The starting design was a 79-residue minibinder, modelled with its second and fourth helices lying against phosphoribosylpyrophosphate synthetase from Bacteroidota. Every structure and binding effect described here was computed, and none was measured.

Target sequence: MEKTNMDSLVTVLAAVEKLGFQSQFEVNGKNLVSLKTDQHFLSTEVKIAHYYRFEGESSPDDSSIMYAIECNTGEKGTLIDGYGPSANLETANFITTVNSIKK

Starting design: PSRAEIERLVAETARQLENVDFGAAQMEKMLRRYEALRALLPGASLDEIFEAAERLPPRARRRFNYFFRRGHILHRLRQ

In silico complex, binder last:
């Protein structure tokens, strides 16, 4: 069986989990929300430690990106989104805001 | 599928996700659950499914939305 880009994403996710990034994050409005703790974080309260891109097999539009995020409370986790045309707008805006603050 | 059918399946799926771990070890199961839900809702738009999820309590809604968006991403990566 040929290894898919999903298999690569899962491998990287497992690796970052071993580095302590074990929470799963989702963006809701302007906040990052932890599915593990139900904590809400503003863009000023987090930083992106690492990011990884995974290309879709059939089209660049199927690509995704994973962010390894550290919160100011010490909570670490991952945020996974589509990339480019497949990106969630709220998530993309949150990430853009985080990047603009950390310059 | 009717609006009522979408709402029922979304609510049932949300109940199934109540104690699910969304870590790396569970990604294959999450994809399979996503694909099973989509197979039961042929022709339902993403907007219709997210609108149905709006009726869930906040924690269940966040978990369902996470599940569904990540299932969609994983599905496209496997294509």
């Amino acid at each position: 069986m040929e290894k898919t880009n999903m298999d690569s994403l899962v491998t990287v996710l497992a690796a970052v989990e071993k580095l302590g990034f074990q929470s799963q994050f989702e963006v809701n409005g302007k906040n990052l929300v932890s599915l593990k703790t139900d904590q809400h974080f503003l863009s000023t309260e987090v930083k992106i430690a690492h990011y990884y891109r995974f290309e879709g097999e059939s089209s660049p539009d199927d690509s995704s990106i994973m962010y390894a995020i550290e919160c100011n409370t010490g909570e670490k986790g991952t945020l996974i989104d589509g990339y480019g045309p497949s990106a969630n707008l709220e998530t993309a805006n949150f990430i853009t805001t985080v990047n603009s603050i950390k310059k | 599928p009717s609006r009522a059918e979408i709402e029922r399946l979304v609510a049932e799926t949300a109940r199934q996700l109540e104690n699910v771990d969304f870590g790396a070890a569970q990604m294959e199961k999450m994809l399979r659950r996503y694909e099973a839900l989509r197979a039961l809702l042929p022709g339902a738009s993403l907007d219709e499914i997210f609108e149905a999820a709006e009726r869930l309590p906040p924690r269940a809604r966040r978990r369902f939305n996470y599940f569904f968006r990540r299932g969609h991403i994983l599905h496209r990566l496997r294509q």

On the binder's second helix, Ala24, Met27 and Leu31 followed a target helix bearing Met6, Val10, Leu13 and Ala14. Binder Phe22, in the preceding loop, rested on target Gln24 and Leu35. The fourth helix crossed the target's strands, presenting Tyr66, Ile73, Leu74 and Leu77, while its arginines paired with target Asp7, Glu26, Asp38 and Asp62.

The first mutant, Leu77Ser, was predicted to leave binding about the same. Near the end of the fourth helix, the leucine had nestled among target Asn5, Met6, Leu9, Phe54 and Ser64, whereas serine only grazed Met6. The binder shifted, however, and new contacts with target Leu35, Ile80 and Tyr83 may have offset the loss. The starting design was retained.

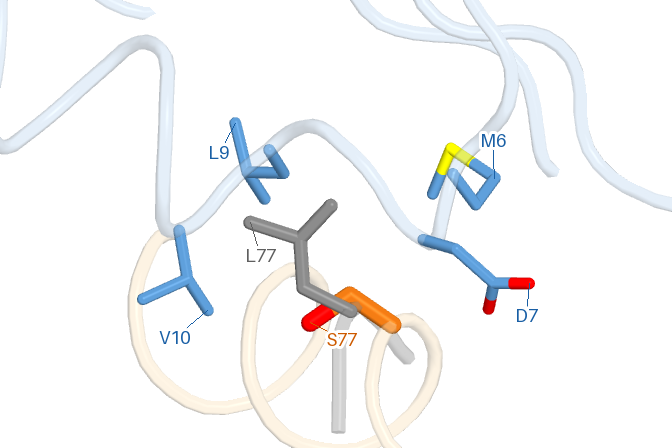
Leu77Ser near target Met6, Asp7, Leu9 and Val10, with the old binder laid onto the new pose, the old side chain gray, the new one orange and target residues blue. Throughout, dashed lines are the polar contacts of just the one model drawn; the discussion ignores those that don't recur across predictions.

Arg59Tyr/Tyr66Trp, both on the fourth helix, was predicted to diminish binding and was set aside. Position 59 lost its salt bridge to target Asp38. The tryptophan kept the tyrosine's contacts with target Gln24, Glu26 and Leu35 and added a hydrogen bond to the Phe25 backbone. Either the lost charge pair or the bulkier ring could have been responsible.

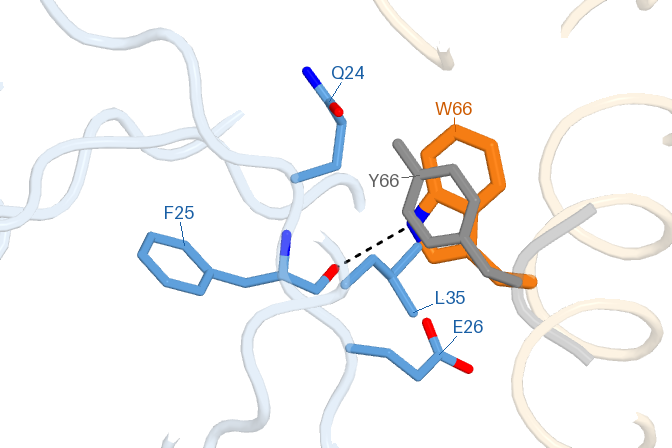
Tyr66Trp beside target Gln24, Phe25, Glu26 and Leu35.

With Arg59Lys, predicted binding held steady. Lysine formed the same salt bridge to target Asp38, suggesting that either positive side chain could serve. Arginine stayed.

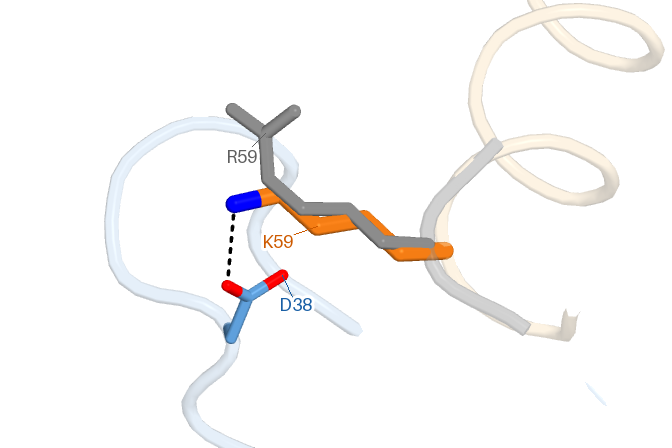
Arg59Lys with target Asp38.

Arg69Glu made no appreciable difference to predicted binding. It replaced the fourth helix's salt bridge to target Glu26 with two negative charges close together, and brought a contact with target Tyr83. Repulsion would ordinarily carry a cost, so the contacts did not readily explain this tolerance. The mutation was not kept.

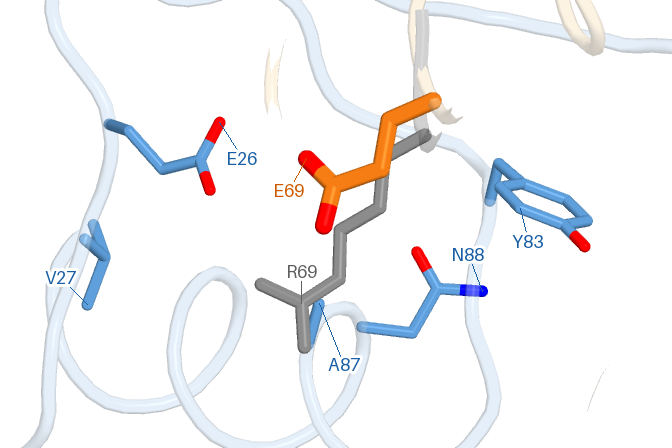
Arg69Glu among target Glu26, Tyr83 and Asn88.

Tyr66Gln was predicted to diminish binding. Glutamine still reached target Glu26 and Leu35, but no longer Gln24. A broad aromatic ring probably covered this stretch of the target better than a slim, flexible amide could, and the tyrosine remained.

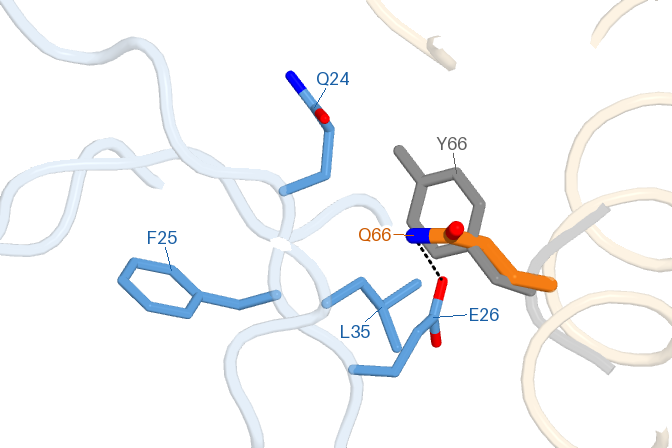
Tyr66Gln against target Gln24, Phe25, Glu26 and Leu35.

For Arg76Lys, the computed binding was essentially unchanged. From late in the fourth helix, arginine had made a salt bridge to target Asp62 and a hydrogen bond to the Asp61 backbone, while lysine merely brushed target Gly56, Glu57 and Asp62. Those bonds to a loop may have been worth little in competition with water. The starting design remained the best design so far.

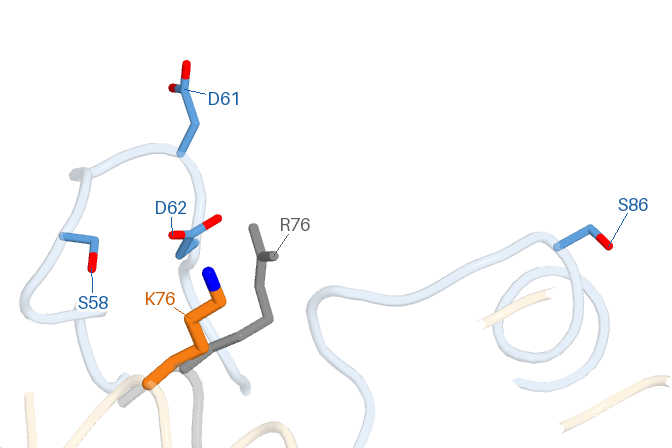
Arg76Lys near target Ser58, Asp61, Asp62 and Ser86.

Phe22Asp/Ala24Met was predicted to diminish binding sharply and was discarded. The mutant could not be placed reliably on the target, so its contacts were unknown. Aspartate removed the ring that had lain on target Gln24 and Leu35. Methionine added bulk where alanine had fitted against target Leu13 and Ala14, with its backbone hydrogen-bonded to Glu17. Lost packing, crowding or both were plausible causes.

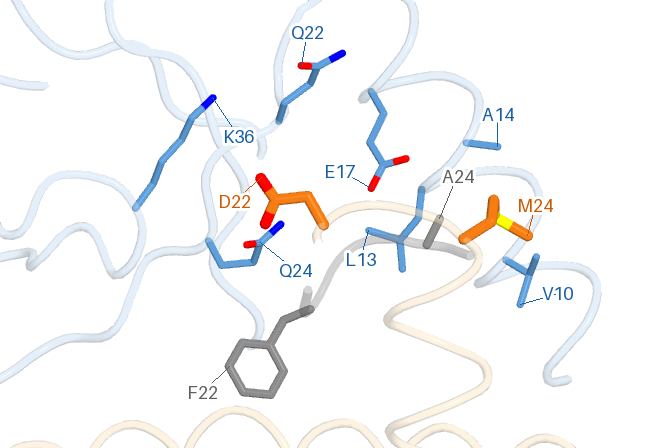
Phe22Asp/Ala24Met with target Leu13, Ala14, Glu17 and Gln24.

The prediction for Phe22Leu/Arg62Lys was diminished binding. In the binder's loop, leucine held on to target Gln24 but lost Leu35. On the fourth helix, lysine preserved the salt bridge to target Asp38 but lost Val33. Each mutation thus gave up a hydrophobic neighbour, and their effects could not be separated. Neither was carried forward.

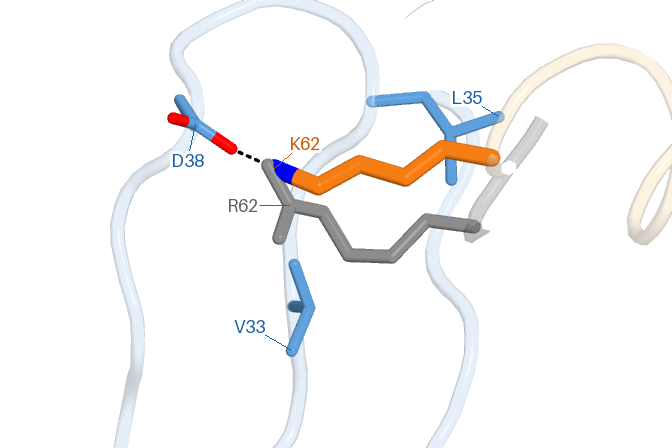
Arg62Lys beside target Val33, Leu35 and Asp38.

Arg78Lys left predicted binding much as it was. At the end of the fourth helix, lysine still leaned on target Met6, but the salt bridge to target Asp7 disappeared, and binder Glu28 now sat near that same negative charge. The bridge appeared dispensable, though with nothing gained the arginine stayed.

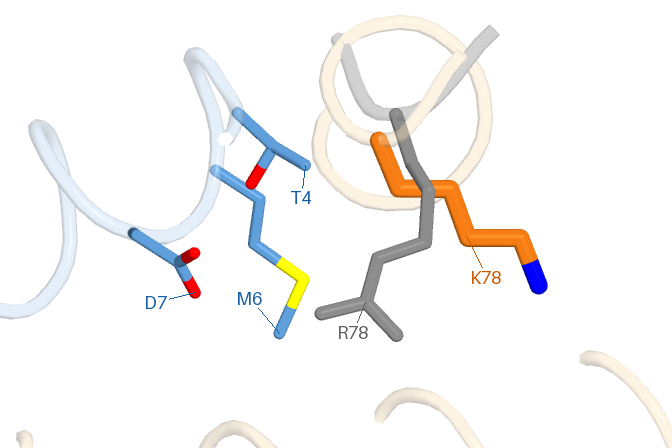
Arg78Lys near target Thr4, Met6 and Asp7.

Arg70Asn was predicted to boost binding. Midway along the fourth helix, arginine had lain against target Ile80 with no salt bridge, and asparagine scarcely reached that residue. Reduced contact alone did not explain the gain, but holding a long, charged side chain against a hydrophobic patch may have been costly. This mutant became the best design so far.

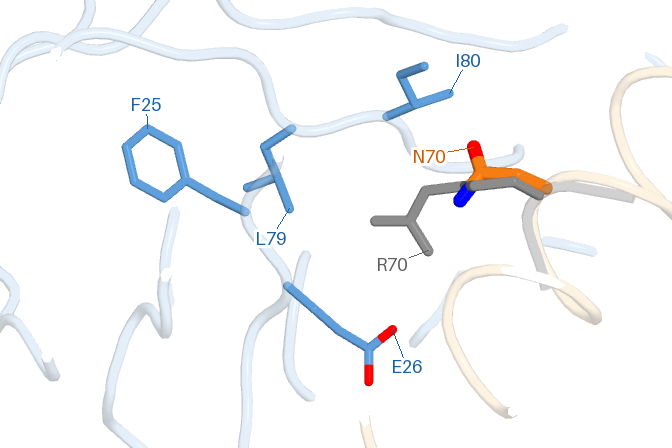
Arg70Asn facing target Phe25, Glu26, Leu79 and Ile80.

Built on it, Asp21Glu/Asn70Val was predicted to boost binding further. Valine restored close contact with target Ile80, now without a charge, and binder Arg69 gained a hydrogen bond to the Ile80 backbone. In the binder's loop, Asp21 had skimmed target Gln24, while Glu21 found no lasting partner. The hydrophobic match made valine the likelier contributor, although it was not tested alone. Both mutations were carried forward.

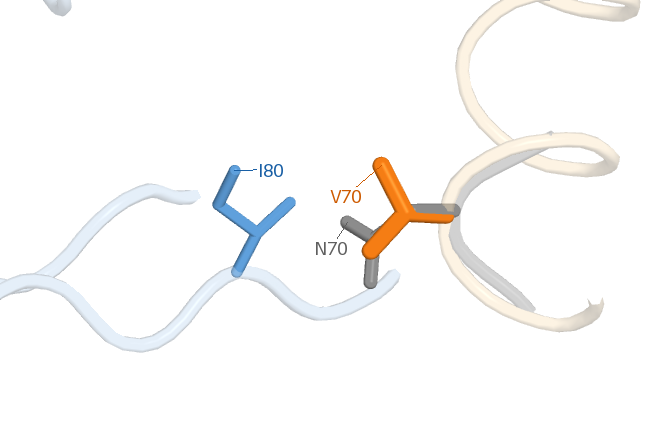
Asn70Val with target Ile80.

Adding Asn65Arg had a negligible effect on predicted binding. Both side chains at this fourth-helix position made only glancing contact with target Glu26, and the new positive charge formed no salt bridge. Asparagine was retained.

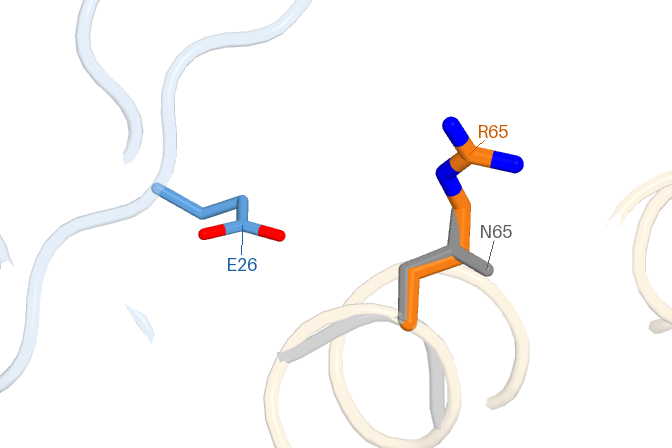
Asn65Arg near target Glu26.

Arg62Ile brought a predicted boost in binding. Isoleucine gave up the salt bridge to target Asp38, kept the contact with Val33 and also settled against Glu26 and Asn28. Elsewhere, binder Arg63 gained a hydrogen bond to the target's Leu35 backbone, and binder Arg69 reached target Asn88. A branched hydrophobic side chain seemed to suit these strands, perhaps at little cost because binder Arg59 still paired with Asp38. Ile62 joined Glu21 and Val70 in the best design so far.

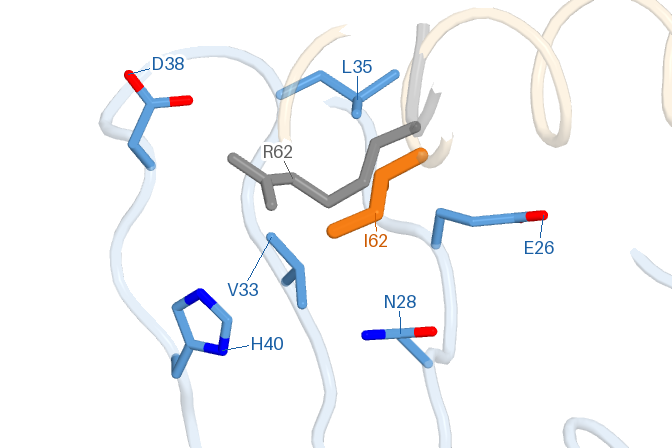
Arg62Ile among target Glu26, Asn28, Val33 and Asp38.

Gln79Asn was predicted neither to boost nor to diminish binding. The binder's terminal glutamine had lightly touched target Glu57 and Ser58, and asparagine made a hydrogen bond to Ser58 through its backbone. A chain end may be too mobile to profit from such a bond. Glutamine was kept.

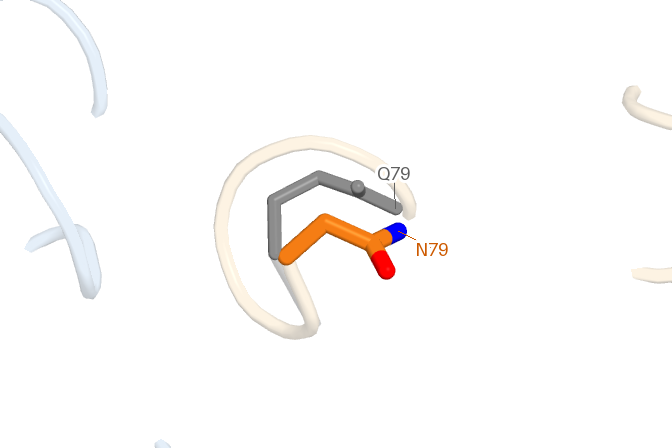
Gln79Asn, with no target residue close enough to be drawn.

Arg59Lys, now alongside Ile62, again left predicted binding about level. Lysine lay against target Asp38 and maintained the salt bridge, while binder Arg63 lost its hydrogen bond to target Leu35. The two positive residues looked interchangeable in both settings, and arginine remained.

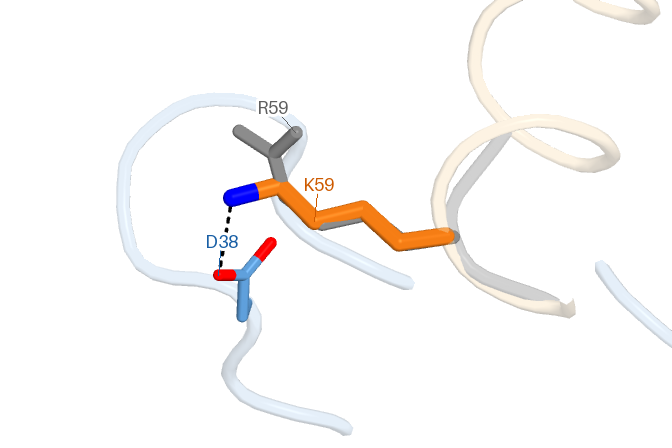
Arg59Lys beside target Asp38.

Gly23Ile was predicted to diminish binding severely, and no dependable bound arrangement emerged. Between binder Phe22 and Ala24, the glycine had made only faint contact with target Leu13, Glu17 and Gln24. There may have been no room for a side chain, or the loop may have needed backbone angles that isoleucine adopts poorly. Glycine stayed.

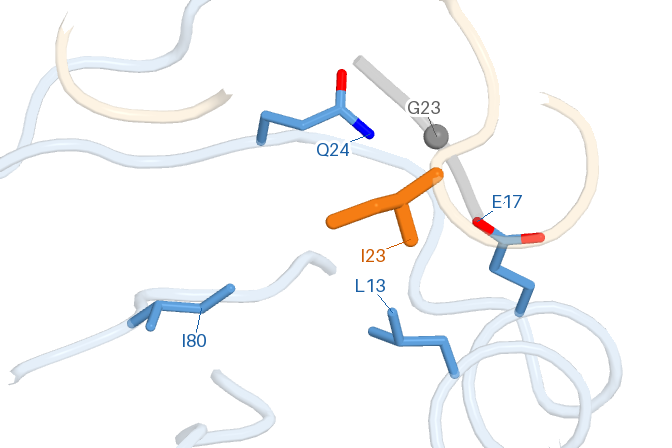
Gly23Ile near target Leu13, Glu17, Gln24 and Ile80.

The best design overall was therefore Asp21Glu/Arg62Ile/Arg70Val, which was predicted to bind far better than the starting design, through a confidently modelled interface.

Final design: PSRAEIERLVAETARQLENVEFGAAQMEKMLRRYEALRALLPGASLDEIFEAAERLPPRARIRFNYFFRVGHILHRLRQ

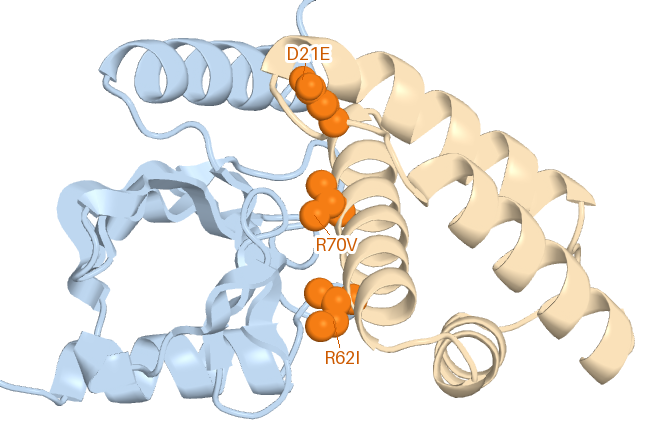
The whole final complex, with the target pale blue, the binder pale orange and the side chains changed by Asp21Glu/Arg62Ile/Arg70Val as orange spheres.

For this target, the predictions favored hydrophobic and aromatic side chains over the strands: isoleucine at binder position 62 against target Val33, tyrosine at 66 across target Gln24, Glu26 and Leu35, and a small, uncharged residue such as valine at 70 against target Ile80. They also favored keeping the binder's Phe22, Gly23 and Ala24, a ring followed by two very small residues. Binder Met27, Leu31, Ile73 and Leu74 supplied further hydrophobic contact, though they were never varied.

As for charge, either arginine or lysine suited binder position 59 opposite target Asp38, while the salt bridges from positions 69, 76 and 78 each seemed expendable when tested. The predictions argued against an unpaired arginine at 70, against trading the ring at 66 for glutamine, and above all against bulk at 23 or an acidic residue at 22 combined with a larger one at 24.